# Mutating a minibinder against a Syntrophomonadaceae phosphoesterase

The target is a phosphoesterase from a Syntrophomonadaceae bacterium.

Target sequence: MRILVLGDTHGRISIVTKVLQQQRFDYMLFTGDFIADAVKISAKLGVKYKGVRGNCDPKTGEEEQIIELDGKRFYIIHGHQYAVKKGYSLLSRRGREVNADAVVCGHTHVSYCKQIDGMWLINPGSPSFPRRSASSYAIVETNGGAIYPNIIEF

Starting binder sequence: SIMEVYRLKLLARNGIRREQALARLREIARHGESNVAANAVVALVDLGQEDAHEVAYQRLKNEQ

Folding the sequences together gives this model.
Amino acid sequence: MRILVLGDTHGRISIVTKVLQQQRFDYMLFTGDFIADAVKISAKLGVKYKGVRGNCDPKTGEEEQIIELDGKRFYIIHGHQYAVKKGYSLLSRRGREVNADAVVCGHTHVSYCKQIDGMWLINPGSPSFPRRSASSYAIVETNGGAIYPNIIEF
Amino acid sequence: SIMEVYRLKLLARNGIRREQALARLREIARHGESNVAANAVVALVDLGQEDAHEVAYQRLKNEQ
């Protein structure tokens, strides 16, 4: 399974959708800011999504989501609730509480991808408004009961 | 309005006039202003409505 991970697009999706238009994805996870952008990206790329609201989104989006993809539990949250700009220790604890195989977040506009005690923690950064880094998104591949996340810069 | 979308989502989630709330959300998703319509699609996706992605796709096609 090939999963697209995006967030923190803040209303600017034209460049990232052009970069991605020739690729195929089985699913998209969207980390918020702006959740309405997930709808537009989903329609343009022909990919279904699950997503959460960010701190700049209206309350119409879910604050957090748990989804099983290819037998793996993905915990999705924007991350401002767990102060991810100050580090990932609080969010990592939450991921363990919900038995996540992978935690997917945003908010910082800085990509991050590490495995901590068997649980992946993934922040795709921002394709539109990166901070102290390149524009980015993530691709998560699942195969044989394993998760292979990669940050893609462009 | 986006507040109407949120109210309709809560009604449907709690089983209060659920069919009417879902029908109104679909109407907003198809015919509402762009940002309000996108939020109605978000609500439908979160409510597990299988047609939500098709509604968004059809809207995009019609807007060209």
């Amino acid at each position: 399974m090939r999963i697209l991970v995006l967030g923190d697009t803040h209303g600017r999706i034209s460049i990232v959708t052009k970069v991605l238009q020739q690729q195929r994805f089985d699913y998209m996870l969207f980390t918020g800011d702006f959740i309405a952008d997930a709808v537009k990206i989903s329609a343009k790329l022909g990919v279904k999504y699950k997503g959460v609201r960010g701190n700049c989104d209206p309350k119409t989006g879910e604050e957090e989501q748990i989804i099983e993809l290819d037998g793996k539990r993905f915990y999705i949250i924007h991350g401002h609730q767990y102060a991810v700009k100050k580090g990932y220790s609080l969010l990592s604890r939450r991921g363990r509480e919900v038995n996540a195989d992978a935690v997917v977040c945003g908010h910082t506009h800085v990509s991050y991808c590490k495995q901590i005690d068997g649980m992946w923690l993934i922040n795709p950064g921002s394709p539109s408004f990166p901070r102290r880094s390149a524009s980015s998104y993530a691709i998560v591949e699942t195969n044989g009961g394993a998760i292979y996340p990669n940050i893609i810069e462009f | 309005s986006i507040m109407e979308v949120y109210r309709l989502k809560l009604l449907a989630r709690n089983g209060i006039r659920r069919e009417q709330a879902l029908a109104r959300l679909r109407e907003i998703a198809r015919h509402g202003e762009s940002n309000v319509a996108a939020n109605a699609v978000v609500a439908l996706v979160d409510l597990g409505q299988e047609d939500a992605h098709e509604v968004a796709y059809q809207r995009l096609k019609n807007e060209q």

All structures and binding effects described here are predicted by computation, not measured at the bench.

Trial 1. Ala56Val enlarges a residue on the binder's helix 4 that only grazes target Val39 and Ala43. The predicted direction for binding is downward, and the starting design stays. The valine does pack against both residues, but binder Leu60, a turn along the helix, loses its contact with target Lys44. A branched side chain may hold the helix a little less comfortably against the target, though the contacts do not settle the cause.

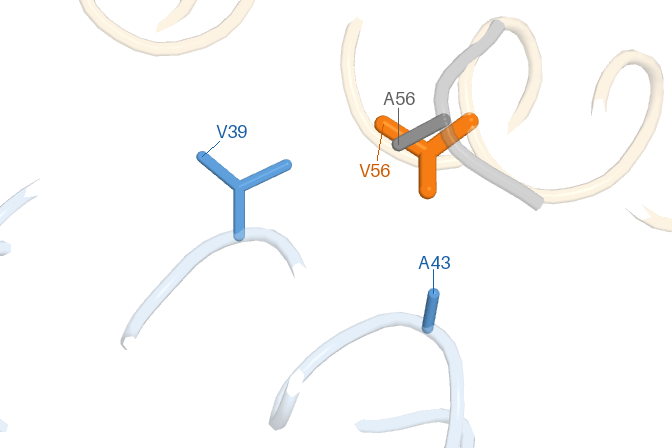
Ala56Val beside target Val39 and Ala43, with the old side chain in gray, the new one in orange and target residues in blue. In every panel, a dashed line is a polar contact in that particular model; the text follows the consensus of the predictions, so the two can differ.

Trial 2. Val5Trp puts a large aromatic group on helix 1, where the valine rests against target Thr60. With this mutation on the binder, predicted binding is far below the best design so far. The tryptophan finds no lasting partner, and the binder adopts a different pose. The likely reading is that an indole cannot be accommodated where the compact valine sat.

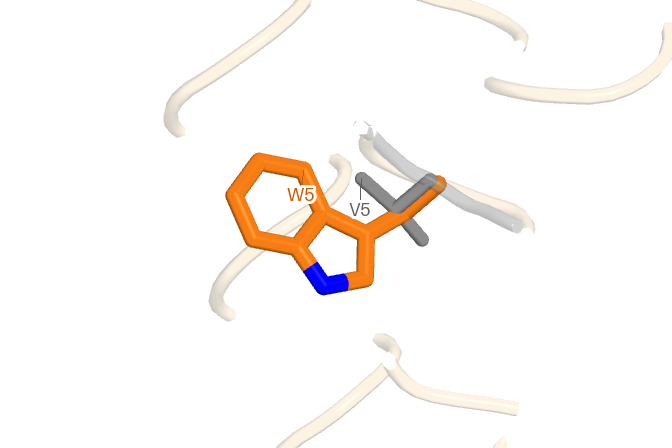
Val5Trp, with the earlier binder superposed on the variant's pose and no target residue near enough to draw.

Trial 3. Lys61Leu removes a charge from a binder loop residue that has no consistent contact with the target. In this binder, the mutation leaves predicted binding essentially unaltered, and it is not kept. The leucine makes no stable contact either, so its hydrophobic surface presumably has nothing to bury itself against.

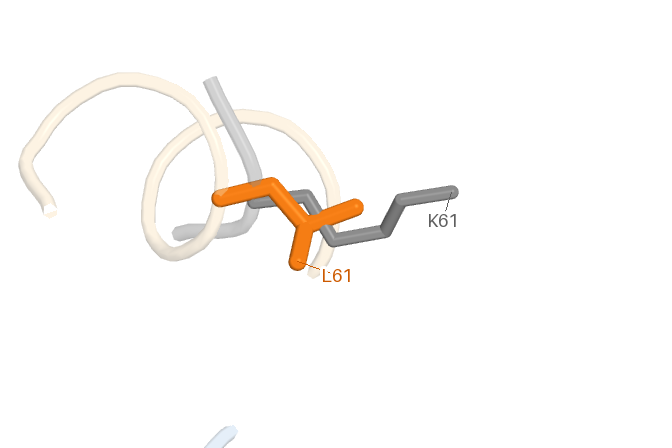
Lys61Leu, with no target residue near enough to draw.

Trial 4. Val45Lys changes a helix 3 residue that lies against target Tyr49 and makes a backbone hydrogen bond to target Lys50. Computed binding heads steeply downward, so the valine stays. The lysine still leans on Tyr49 and hydrogen-bonds to its backbone, but the pose shifts and the Lys50 bond goes. Binder Ser34 gains a hydrogen bond to target Lys40, while binder Asn39 and His53 stop packing against target Thr60 and Lys48, respectively, and binder Asp46 loses its bond to target Gln65. Making room for the long, charged chain seems to loosen the interface in several places.

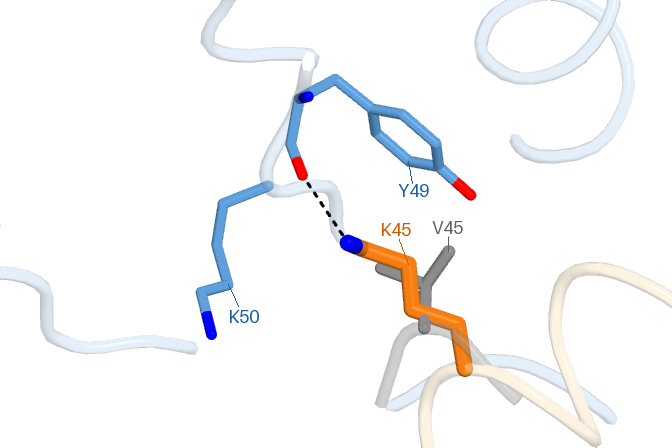
Val45Lys with target Tyr49 and Lys50.

Trial 5. Val42Phe places an aromatic ring on helix 3, where the valine meets target Ile35. Against the best design so far, predicted binding is sharply down. The variant cannot be placed reliably on the target, so there are no new contacts to read. I suspect that valine already fills the space over Ile35 and that the ring, although also hydrophobic, is too large.

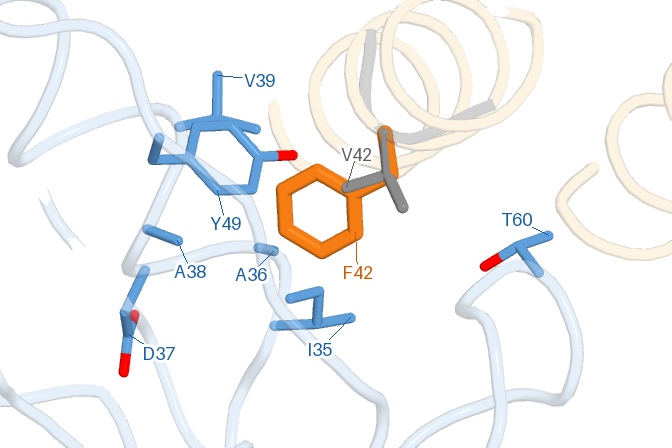
Val42Phe superposed on the earlier design's pose, among target residues including Ile35, Val39, Tyr49 and Thr60.

Trial 6. Asp46Ser shortens a helix 3 residue that hydrogen-bonds to target Gln65 and to the backbone of target Glu62, lying against that glutamate despite their shared charge. In this binder, the mutation greatly reduces predicted binding. The binder moves to another pose, in which the serine merely brushes target Tyr82 and Arg94. The aspartate's hydrogen bonds probably matter much more than any repulsion from the neighboring acid.

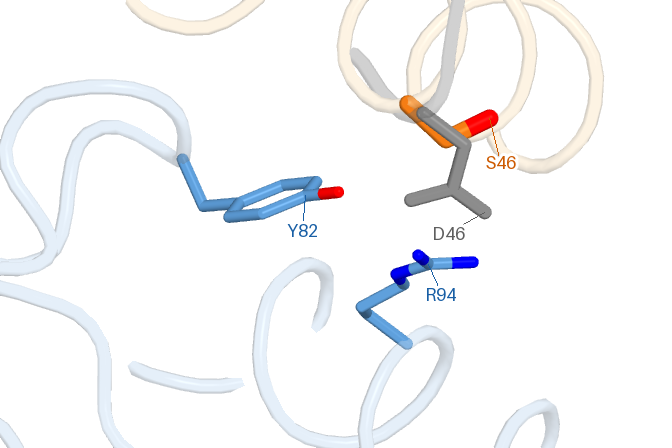
Asp46Ser near target Tyr82 and Arg94, with the earlier binder superposed on the variant's pose.

Trial 7. Tyr57Asn swaps a ring for a small amide on helix 4, where the tyrosine makes only glancing contact with target Ala43. The direction of modelled binding is strongly downward, and no dependable pose emerges. So light a contact does not explain so large a loss. The tyrosine may support the binder's own fold, or asparagine, a poor helix former, may unsettle helix 4.

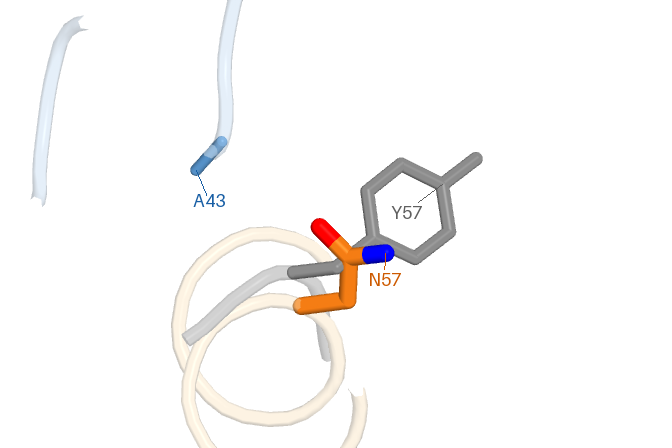
Tyr57Asn superposed on the earlier design's pose, next to target Ala43.

Trial 8. Val5Gln replaces the helix 1 valine that sits on target Thr60 with a longer, polar residue. Predicted binding is far down relative to the best design so far. The glutamine only skims Thr60, and binder Ala38 loses its packing against target Ala36. Taken with the tryptophan result, this suggests that the position needs a side chain that is both compact and nonpolar.

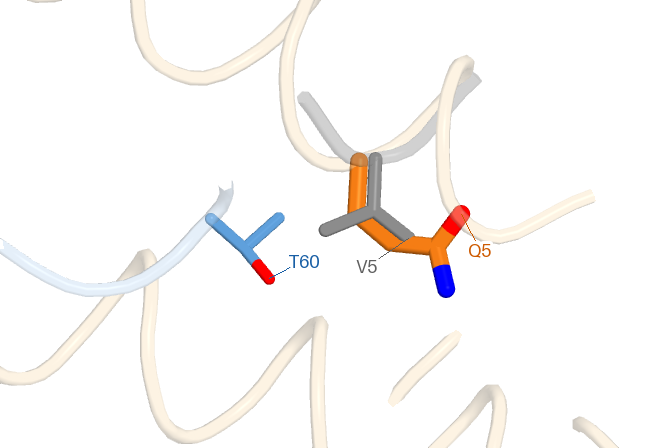
Val5Gln with target Thr60.

Trial 9. Arg13Glu reverses the charge of a helix 1 residue that forms a salt bridge with target Glu62. In this binder, the reversal hardly alters computed binding, and the arginine is retained. The new glutamate sits near Glu62, like charge beside like charge, without an evident penalty. Perhaps solvent screens this pair, and the salt bridge from binder Lys9 to the same glutamate is enough.

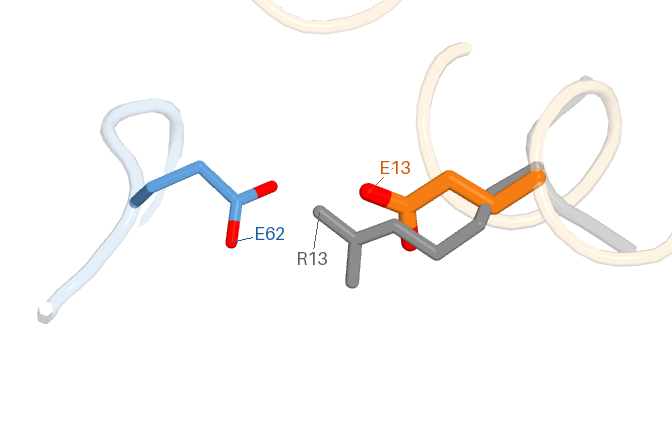
Arg13Glu with target Glu62.

Trial 10. Ala38Ile adds bulk on helix 3, where the alanine nestles against target Ala36 and Val39. Predicted binding moves in neither direction to speak of, and the mutation is not carried forward. The isoleucine keeps both partners. Elsewhere, binder Leu60 trades target Lys44 for Lys40, and binder Ile2 and Asn39 lose their packing against target Pro58 and Thr60, respectively. The larger residue appears to fit, but whatever it adds may be spent on these adjustments.

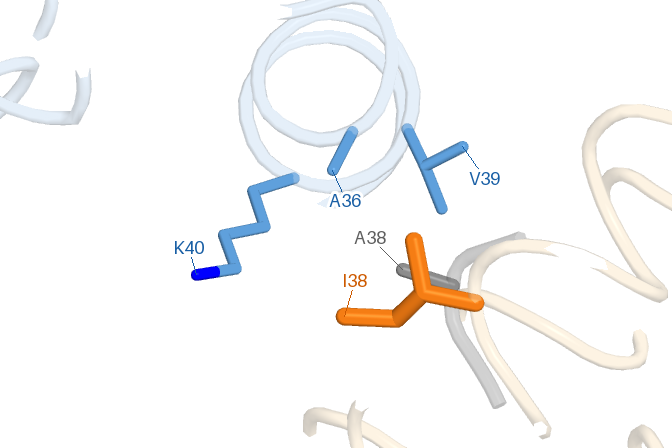
Ala38Ile with target Ala36, Val39 and Lys40.

Trial 11. Asp46Gly removes the helix 3 side chain that bonds to target Gln65 and the Glu62 backbone. On the binder, this leaves predicted binding far below the best design so far, which is still the starting sequence. As with serine, the pose changes and the residue ends up in faint contact with target Tyr82 and Arg94. Glycine may also weaken the helix, but the shared result points to the missing carboxylate, which seems to hold the binder in register.

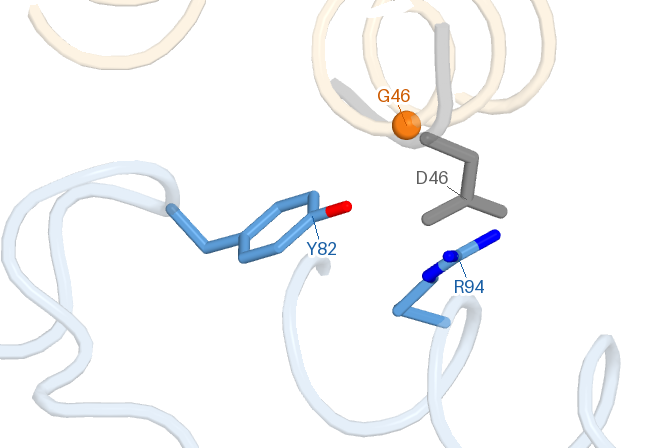
Asp46Gly near target Tyr82 and Arg94, with the earlier binder superposed on the variant's pose.

Trial 12. Asn39His introduces an imidazole on helix 3, where the asparagine both touches and hydrogen-bonds to target Thr60. In this binder, the mutation boosts predicted binding, and the variant becomes the best design so far. The histidine preserves both interactions with Thr60 and also packs against target Ala36 and Pro58. The gain probably comes from a ring that can do the amide's polar job while spanning the gap between the target's helix and its loop.

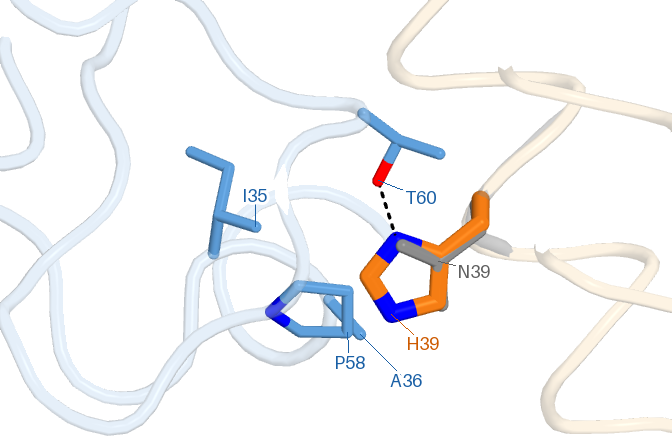
Asn39His with target Ile35, Ala36, Pro58 and Thr60.

Trial 13. Leu60Phe, made with His39 in place, changes a helix 4 residue that rests on target Ala43 and Lys44. The predicted direction for binding is upward, and this mutation is carried forward too. The phenylalanine lies against target Val39 and Lys40, a turn earlier on the target's helix. Binder Ser34 now hydrogen-bonds to Lys40, and binder Glu63 gains a salt bridge to that lysine and a backbone hydrogen bond to Lys44. A flat ring plausibly suits the surface formed by the valine and the lysine's aliphatic stem, although the new polar contacts may share in the gain.

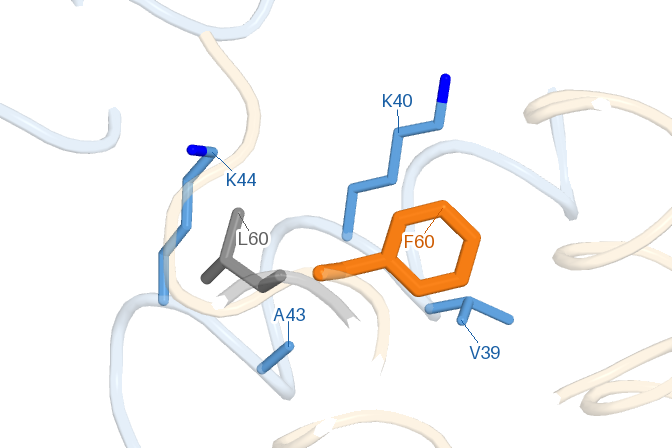
Leu60Phe with target Val39, Lys40, Ala43 and Lys44.

Trial 14. Glu63Trp replaces the binder loop residue that pairs with target Lys40 and makes a backbone hydrogen bond to target Lys44. Modelled binding is about level with the best design so far, so the glutamate stays. The tryptophan keeps the backbone bond and packs against target Ile13 and Lys40, but the salt bridge is gone, as is the bond from binder Ser34 to Lys40. New packing seems roughly to pay for the lost polar contacts.

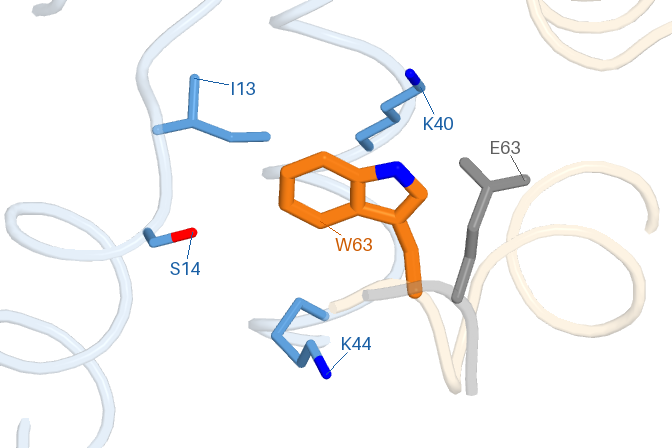
Glu63Trp with target Ile13, Ser14, Lys40 and Lys44.

Trial 15. Arg13Lys exchanges one positive side chain for another at the helix 1 salt bridge to target Glu62. In this binder, the exchange makes no real difference to predicted binding and is not adopted. The lysine forms the same bridge. Since glutamate was also tolerated here, this charge pair probably contributes little.

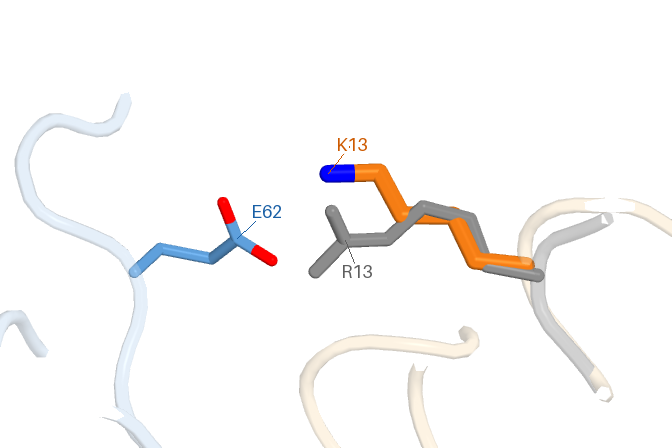
Arg13Lys with target Glu62.

Trial 16. Glu63Tyr puts a phenol in the binder's loop, in place of the glutamate that engages target Lys40 by charge and Lys44 through a backbone hydrogen bond. Computed binding shows no clear move either way, and the best design so far stands. The tyrosine packs against target Ile13 and Lys40, hydrogen-bonds to Lys40 and keeps the backbone bond, while binder Ser34 again lets go of Lys40. This looks like another even trade, with the backbone bond common to all three residues tried.

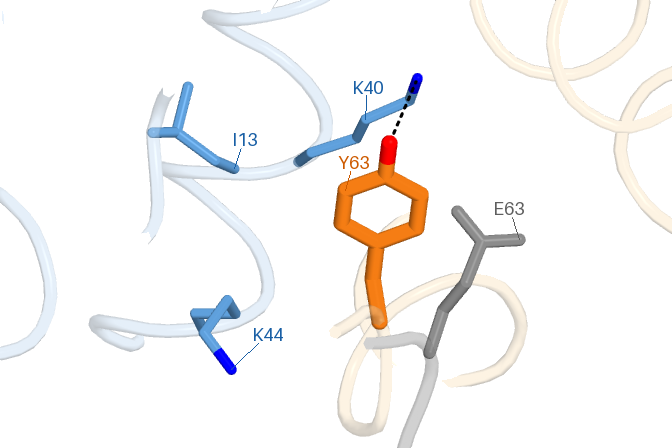
Glu63Tyr with target Ile13, Lys40 and Lys44.

Trial 17. Tyr6Phe takes the hydroxyl off a helix 1 ring that lies across target Lys59 and Thr60. Against the best design so far, predicted binding is essentially flat, and the tyrosine remains. The phenylalanine covers the same two residues, which suggests that the ring supplies the contact and the hydroxyl is dispensable.

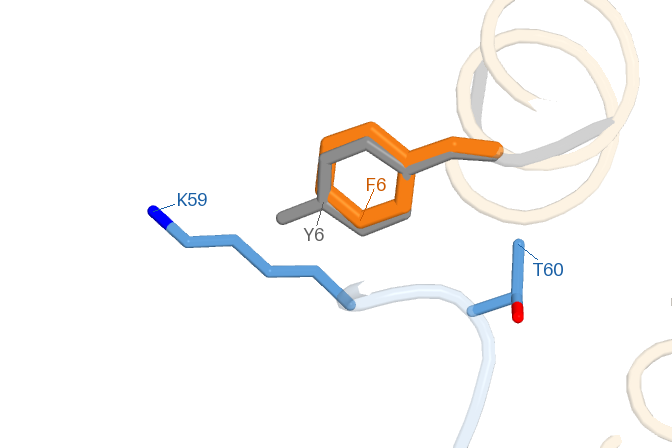
Tyr6Phe with target Lys59 and Thr60.

The best design overall is Asn39His+Leu60Phe. It is predicted to bind far better than the starting design, and its interface is modelled with confidence.

Final binder sequence: SIMEVYRLKLLARNGIRREQALARLREIARHGESNVAAHAVVALVDLGQEDAHEVAYQRFKNEQ

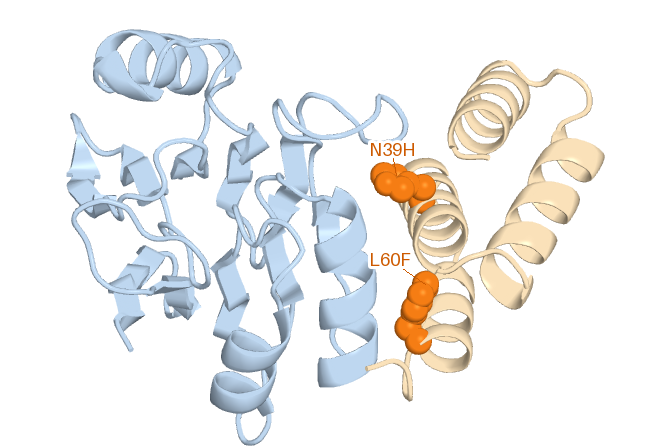
The final complex, with the target in pale blue, the binder in pale orange and the side chains of binder His39 and Phe60 as orange spheres.

The predictions favor a binder that covers the target's helix from Ile35 to Lys44, the strand at Tyr49 and the loop from Pro58 to Glu62. The binder's helix 3 carries the center of this interface. It does best with compact hydrophobic residues at 42 and 45, against target Ile35 and Tyr49, and an aspartate at 46 to bond with target Gln65 and the Glu62 backbone. At binder position 39, histidine is favored, adding packing while keeping the hydrogen bond to target Thr60.

On the flanks, the predictions favor valine at binder position 5 and either tyrosine or phenylalanine at 6 against the target's loop, with phenylalanine at 60 over target Val39 and Lys40. Binder Tyr57 is worth keeping despite its slight contact. Binder Ile2, Lys9, Ser34, Val41 and His53 also touch the target, but no trial tests them. Binder positions 13, 38, 61 and 63 accept the substitutions tried without a predicted gain.

The changes to avoid in the binder, going by these predictions, are large rings at 5 and 42, glutamine at 5, lysine at 45, valine at 56, asparagine at 57 and cutting back the aspartate at 46.